# Substitutions in a nanobody against a bacterial alpha/beta hydrolase

The target, a bacterial alpha/beta hydrolase or one domain of it: MNGGSIPYLSNITIPTLDLYGTEDIDPVLTTVNQRQAASSHNTRYSQKQIKGDHFFNDQNELLTQTVGDWLK

The starting nanobody, numbered sequentially along its chain: QVQLQESGGGLVQPGGSLRLSCAASGLTSSHTLTGWFRQAPGKEREFVAMIRWSGDSTDYADSVKGRFTISRDNGKNTVYLQMDSLKPEDTAVYYCAALNLRRGTILLSSDSLSWGQGTQVTVSS

Co-folded model of the target and the binder:
């Protein structure tokens, strides 16, 4: 459901990029702050919005470029 | 667990061709991205090409468009990178990577990314 990743985020400390789209679904767009708060213990968490829908359809290049930049 | 095994690297002259293979096991989701990244000595790892595991779309870095083609075998869990018109600037270790989108949003972590060991491509006269 909305922010279904919150319990997972609150329990991890591994490097994590929380990547979501500008046209993402409402449960993702309305929980941005809650996900950030849930991850406040993880110093290797970051959150980033890029153009795209929930699955980043038609945004393959932007998605893979974003992943590549995060891996650097 | 997802396991990725690259093959097909080697030494080739400028203008030559190579075909890299990435054999994947453990990929069962239509929401998986498979792609190729490369890393030259002293440089950051960079995106090369990607294909969605469902086979419905592909994309390429600008530096390889028109020269490289990513594809997959419909009957096998294998992704290919055909590299034509190779240049010395393409010299790098090429890594296959797979991303599993299993939480309804993309959380990039060691749990969602798998990497192969890399295969060396050297373009030199």

Every structure and outcome here is computed, and none rests on a binding measurement.

## I to K at position 106, S to I at position 110

What do these CDR3 substitutions do to the starting design?

Prediction: The pair is advantageous and becomes the current lead. The starting design has no reliable pose, whereas binder K106 and I110 now make backbone hydrogen bonds to target L19 and P15 respectively, and I110 also rests against P15. This suggests that CDR3 lies alongside a target strand.

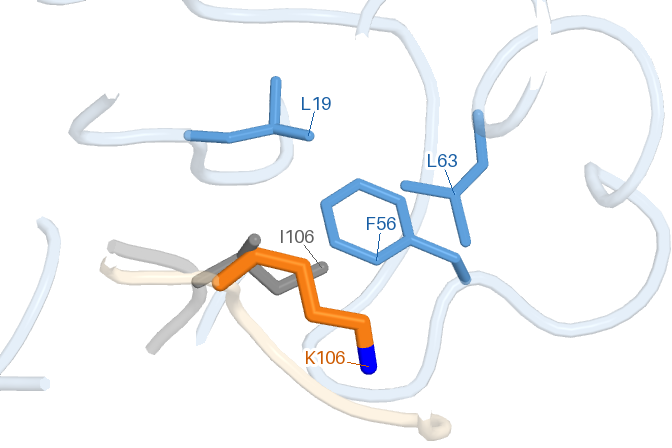
I to K at position 106 near target L19, F56 and L63, with the old side chain gray, the new orange and the target blue. Dashes in these pictures mark polar contacts in a single prediction; the discussion ignores those that don't recur across predictions.

## S to W at position 109

How does tryptophan fare at this CDR3 position?

Prediction: It is severely damaging. Binder S109 sits against target I14, but with W109 the model cannot place the nanobody confidently. The rigid double ring may be hard to accommodate.

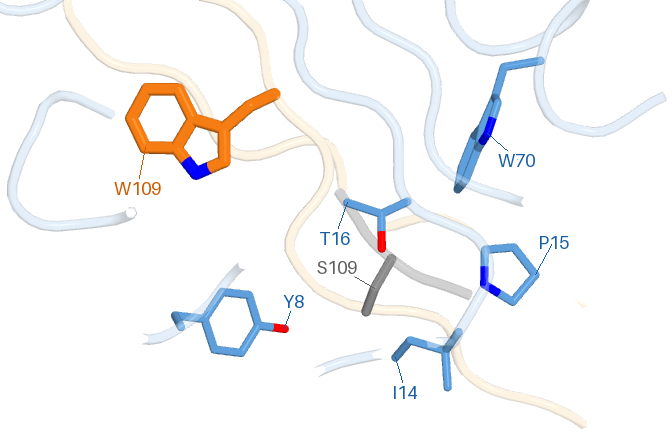
S to W at position 109, overlaid near target Y8, I14 and W70.

## M to S at position 50

What follows from a small polar residue in CDR2?

Prediction: This substitution is damaging and leaves the pose uncertain. Binder M50 touches target L71, a nonpolar helix residue that serine is probably too short and polar to cover.

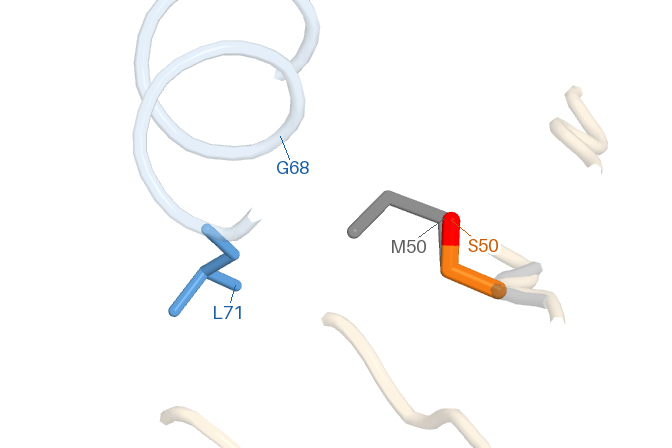
M to S at position 50, overlaid near target G68 and L71.

## K to Y at position 106, L to S at position 113

How does CDR3 respond to one larger ring and one smaller side chain?

Prediction: Together they are damaging. Binder Y106 meets target F56 and L63, but the backbone bond to L19 disappears, as does binder I110's packing on target P15. Binder S113 gives up a faint contact with target L71. New contacts around target F55 and F56 apparently fail to compensate.

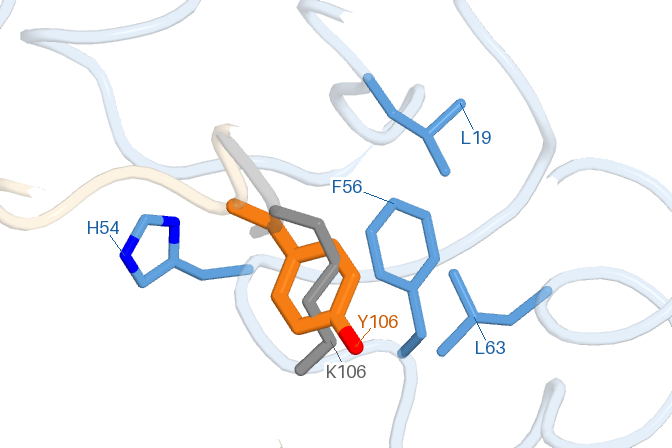
K to Y at position 106 near target L19, F56 and L63.

## R to V at position 52, G to V at position 104

What does a valine in each of CDR2 and CDR3 bring?

Prediction: The mutant is tolerated, with little change, and the current lead stays. Both old residues only graze the target. Binder V52 now leans on target N60 and V104 hydrogen-bonds to H54 through backbone, while binder M50 leaves target L71. Gains and losses may cancel.

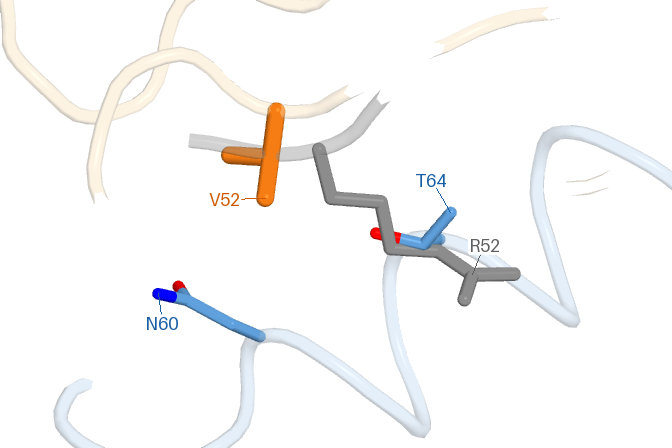
R to V at position 52, overlaid near target N60 and T64.

## M to T at position 50, D to K at position 59, R to F at position 103, L to E at position 108

What happens when these CDR2 and CDR3 residues change together?

Prediction: The combination is severely damaging, and no dependable pose emerges. Binder K59 could relieve a like-charge pairing with target D69, and binder R103 has only a slight contact to lose. However, the mutant removes M50 and puts a charge at binder position 108, where leucine nestles among target L17, V67 and W70. That charge is a plausible cause, though not an isolated one.

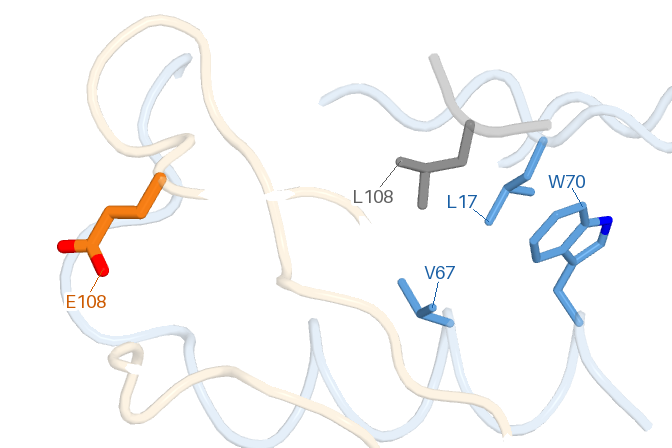
L to E at position 108, overlaid near target L17, V67 and W70.

## R to N at position 103

What does a shorter, neutral side chain do here in CDR3?

Prediction: Asparagine is damaging. Binder R103 brushes target F55, while N103 has no lasting contact, and binder T105 and L107 both leave target M1. The effect may be indirect, through the loop's shape.

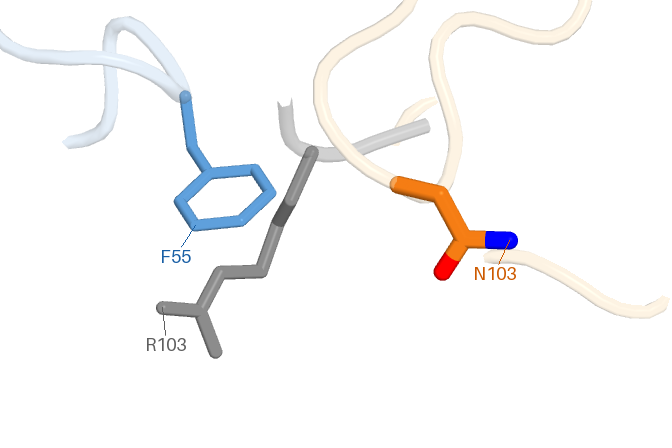
R to N at position 103, overlaid near target F55.

## T to S at position 105

What difference does one methyl group in CDR3 make?

Prediction: Removing it is advantageous, and this mutant becomes the current lead. Binder S105 keeps threonine's hydrogen bonds to target D24 and H54 and its packing on Y20, while exchanging M1 for F56. The smaller residue may let the same hydroxyl settle more comfortably.

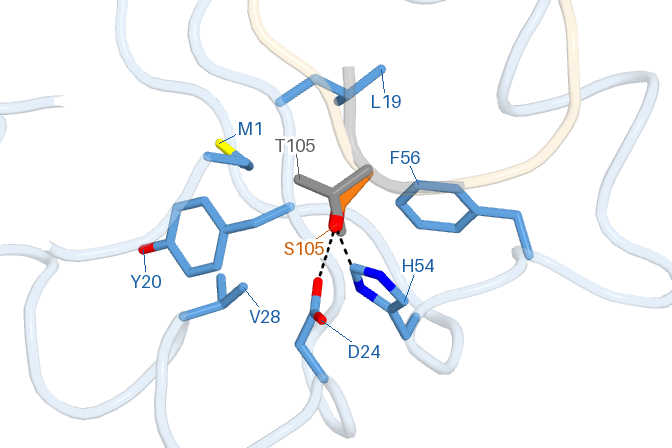
T to S at position 105 near target Y20, D24, H54 and F56.

## G to R at position 104, S to Y at position 109

What comes of enlarging two small CDR3 residues?

Prediction: The result is severely damaging, with no trustworthy pose. In the current lead, binder G104 skims target H54, F55 and F56, and S109 touches I14. No new contacts can be read, so the cause is unclear.

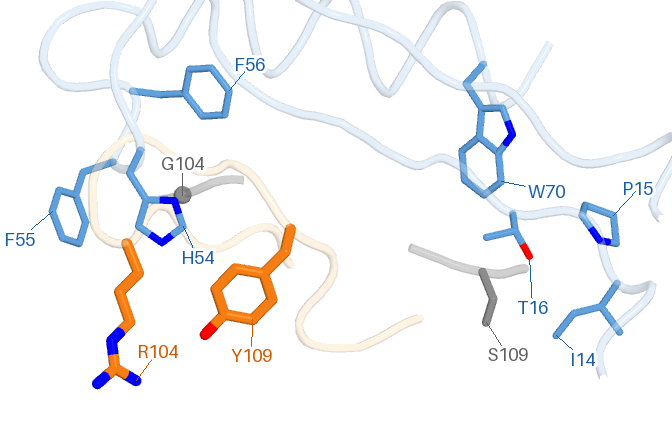
G to R at position 104 and S to Y at position 109, overlaid near target I14, H54 and F55.

## T to V at position 32, G to R at position 104

And with that arginine paired with a CDR1 substitution?

Prediction: This pairing is damaging. Neither binder V32 nor R104 holds a contact, and the pose moves, separating binder H31 from target N60 and binder L101 from target V67. The shift cannot be assigned to either substitution.

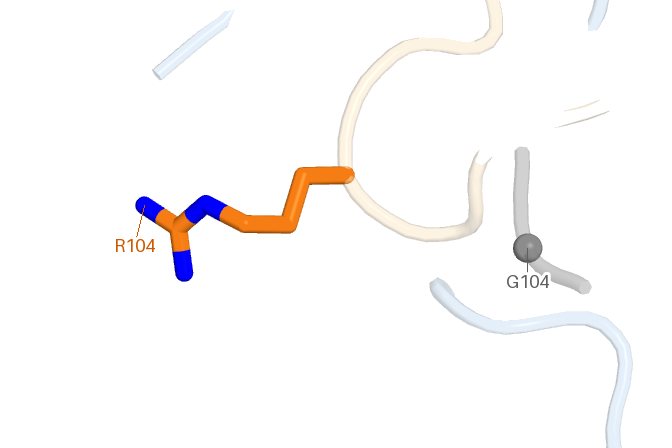
G to R at position 104 in an overlay, with no target residue near enough to draw.

## R to Q at position 52, S to Y at position 109

How does the tyrosine behave alongside a CDR2 substitution?

Prediction: This mutant is advantageous and takes over as the current lead. Binder Y109 spans target I12, I14 and T16, where serine reaches only I14. Binder Q52 trades arginine's contact with target T64 for packing and a hydrogen bond at N60. Tyrosine's value evidently depends on the accompanying substitutions.

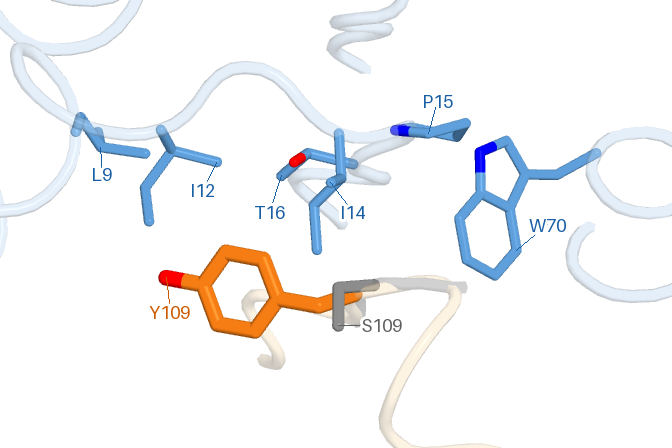
S to Y at position 109 near target I12, I14 and T16.

## Y to V at position 109

What if a branched aliphatic residue replaces the ring?

Prediction: Valine is damaging. Binder V109 keeps target I14 and T16 and adds Y8, but loses I12, while binder I110 slips off I14. Valine probably covers this patch less fully.

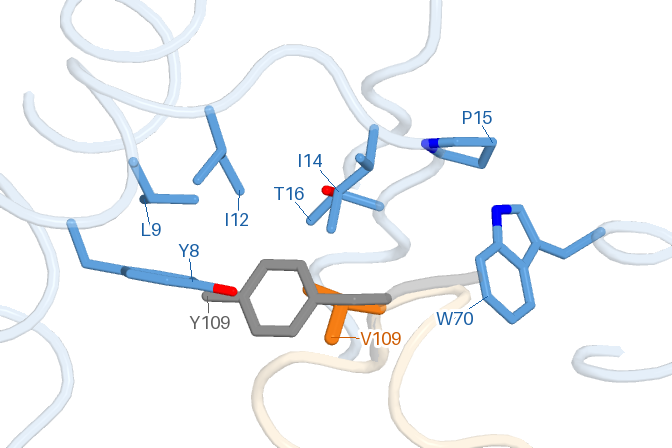
Y to V at position 109 near target Y8, I12, I14 and T16.

## G to S at position 55, D to G at position 56, N to P at position 100, G to R at position 104

What does the arginine do amid other CDR2 and CDR3 substitutions?

Prediction: The set is advantageous and is carried forward as the current lead. Binder R104 lies against target H54 and F55, replacing glycine's backbone bond to H54, and binder S55 reaches target N60. Binder G56 and P100 make no stable contact but might reshape their loops. No single substitution can take the credit.

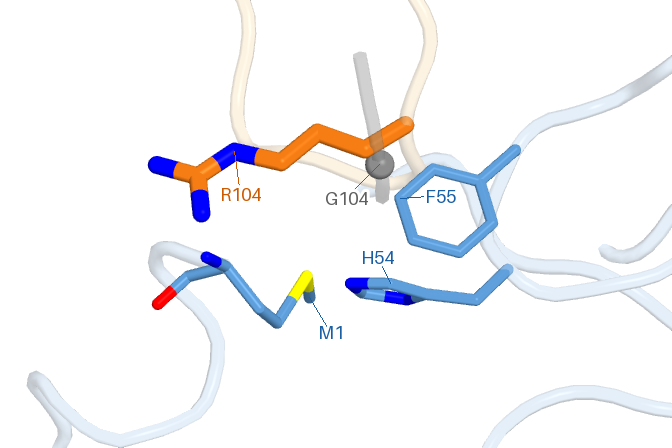
G to R at position 104 near target M1, H54 and F55.

## R to S at position 102, L to I at position 107

How do these CDR3 substitutions compare with the current lead?

Prediction: They are tolerated, making little difference, and are not kept. Binder position 102 stays free of contacts, and I107 retains target D18 but loses L9. Binder R104 swaps packing for a hydrogen bond to target H54, and binder K106 gains packing on target L19 and F56, perhaps balancing the losses.

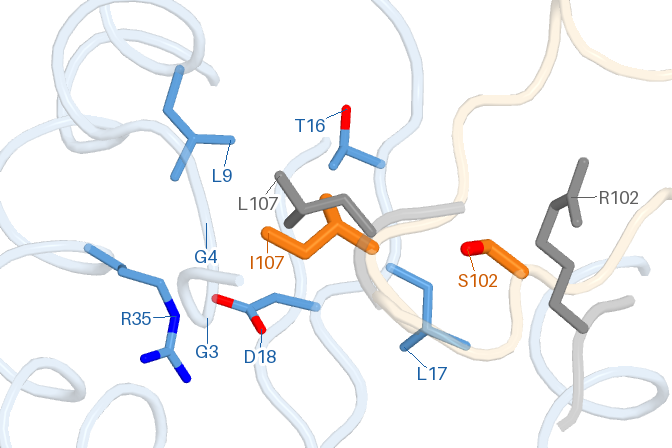
L to I at position 107 and R to S at position 102, with target L9, T16 and D18.

## S to G at position 112

What is the effect of glycine late in CDR3?

Prediction: It is damaging. Neither residue touches the target steadily, and the neighbouring contacts rearrange much as in the previous mutant, so contacts do not explain this. Added flexibility is one possibility.

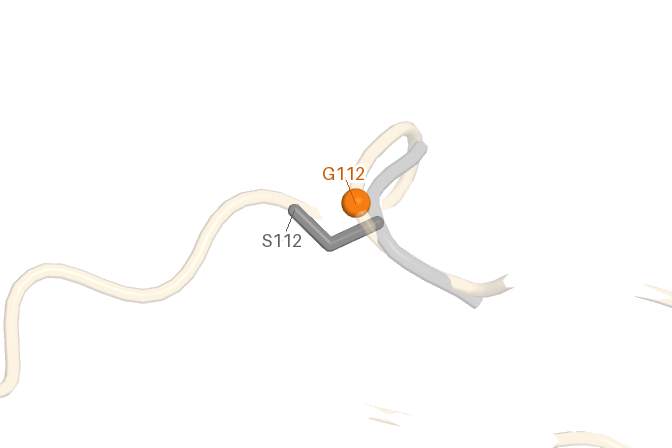
S to G at position 112, with no target residue near enough to draw.

## Y to M at position 109

How does a flexible side chain compare with tyrosine?

Prediction: Methionine is damaging. Binder M109 meets the same target I12, I14 and T16, so any explanation lies in something finer, perhaps shape or rigidity.

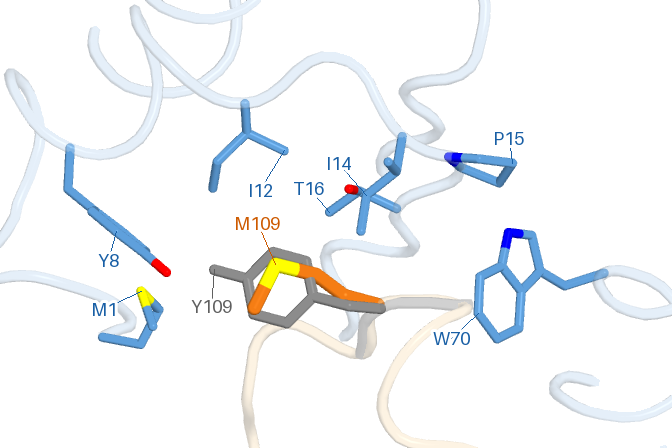
Y to M at position 109 near target I12, I14 and T16.

## H to F at position 31, Y to F at position 109

What do phenylalanines in CDR1 and CDR3 do?

Prediction: The pair is severely damaging. Binder F109 leaves tyrosine's patch for target S5, L9 and D18, and binder position 31 moves its faint contact from target N60 to F55. Binder F47 and D59 also lose packing on the target helix. Tyrosine's hydroxyl may matter, but this mutant does not isolate it.

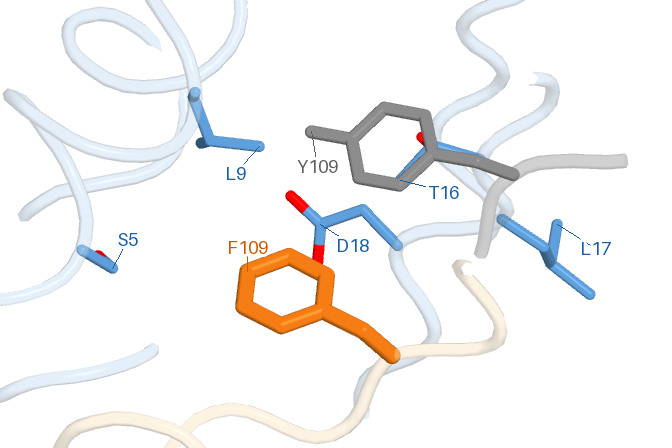
Y to F at position 109, overlaid near target S5, L9 and D18.

## L to T at position 108

What does a smaller, polar residue do in mid-CDR3?

Prediction: Threonine is severely damaging, and the pose shifts. Binder L108 packs against target L17 and W70 and bonds to the L17 backbone, whereas T108 bonds to L19 and touches F56. Leucine probably holds the strand pairing in register.

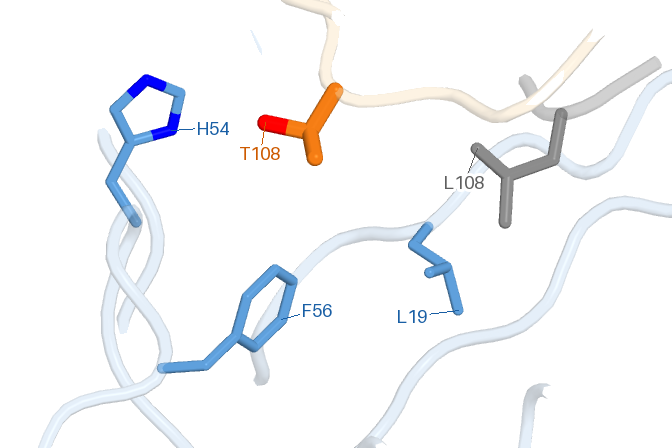
L to T at position 108, overlaid near target L19, H54 and F56.

## The resulting design

The best design carries Q52, S55, G56, P100, R104, S105, K106, Y109 and I110. It is predicted to be far better than the start, with a confidently modelled interface.

Its sequence: QVQLQESGGGLVQPGGSLRLSCAASGLTSSHTLTGWFRQAPGKEREFVAMIQWSSGSTDYADSVKGRFTISRDNGKNTVYLQMDSLKPEDTAVYYCAALPLRRRSKLLYIDSLSWGQGTQVTVSS

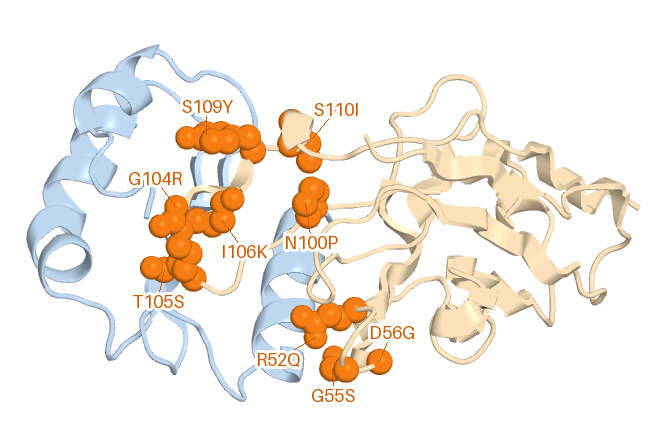
The whole complex, with the target pale blue, the binder pale orange and the substituted side chains as orange spheres.

## What this target asks of a binder

The predictions favor a CDR3 whose backbone, at positions 106, 108 and 110, pairs with target L19, L17 and P15. They favor binder leucine at 108 against target L17 and W70, serine at 105 bonding to target D24 and H54, and, in the right context, tyrosine at 109 over target I12, I14 and T16. Binder R104 against target H54 and F55 also depends on context.

Along the target helix, they favor nonpolar binder L33, F37, F47 and M50 covering the stretch from T64 to L71, neutral polar residues at binder 52 and 55 beside target N60, and binder D59 in a salt bridge with target K72.

They disfavor polar residues at binder 50 and 108, asparagine at 103, glycine at 112, and tryptophan, valine or methionine at 109.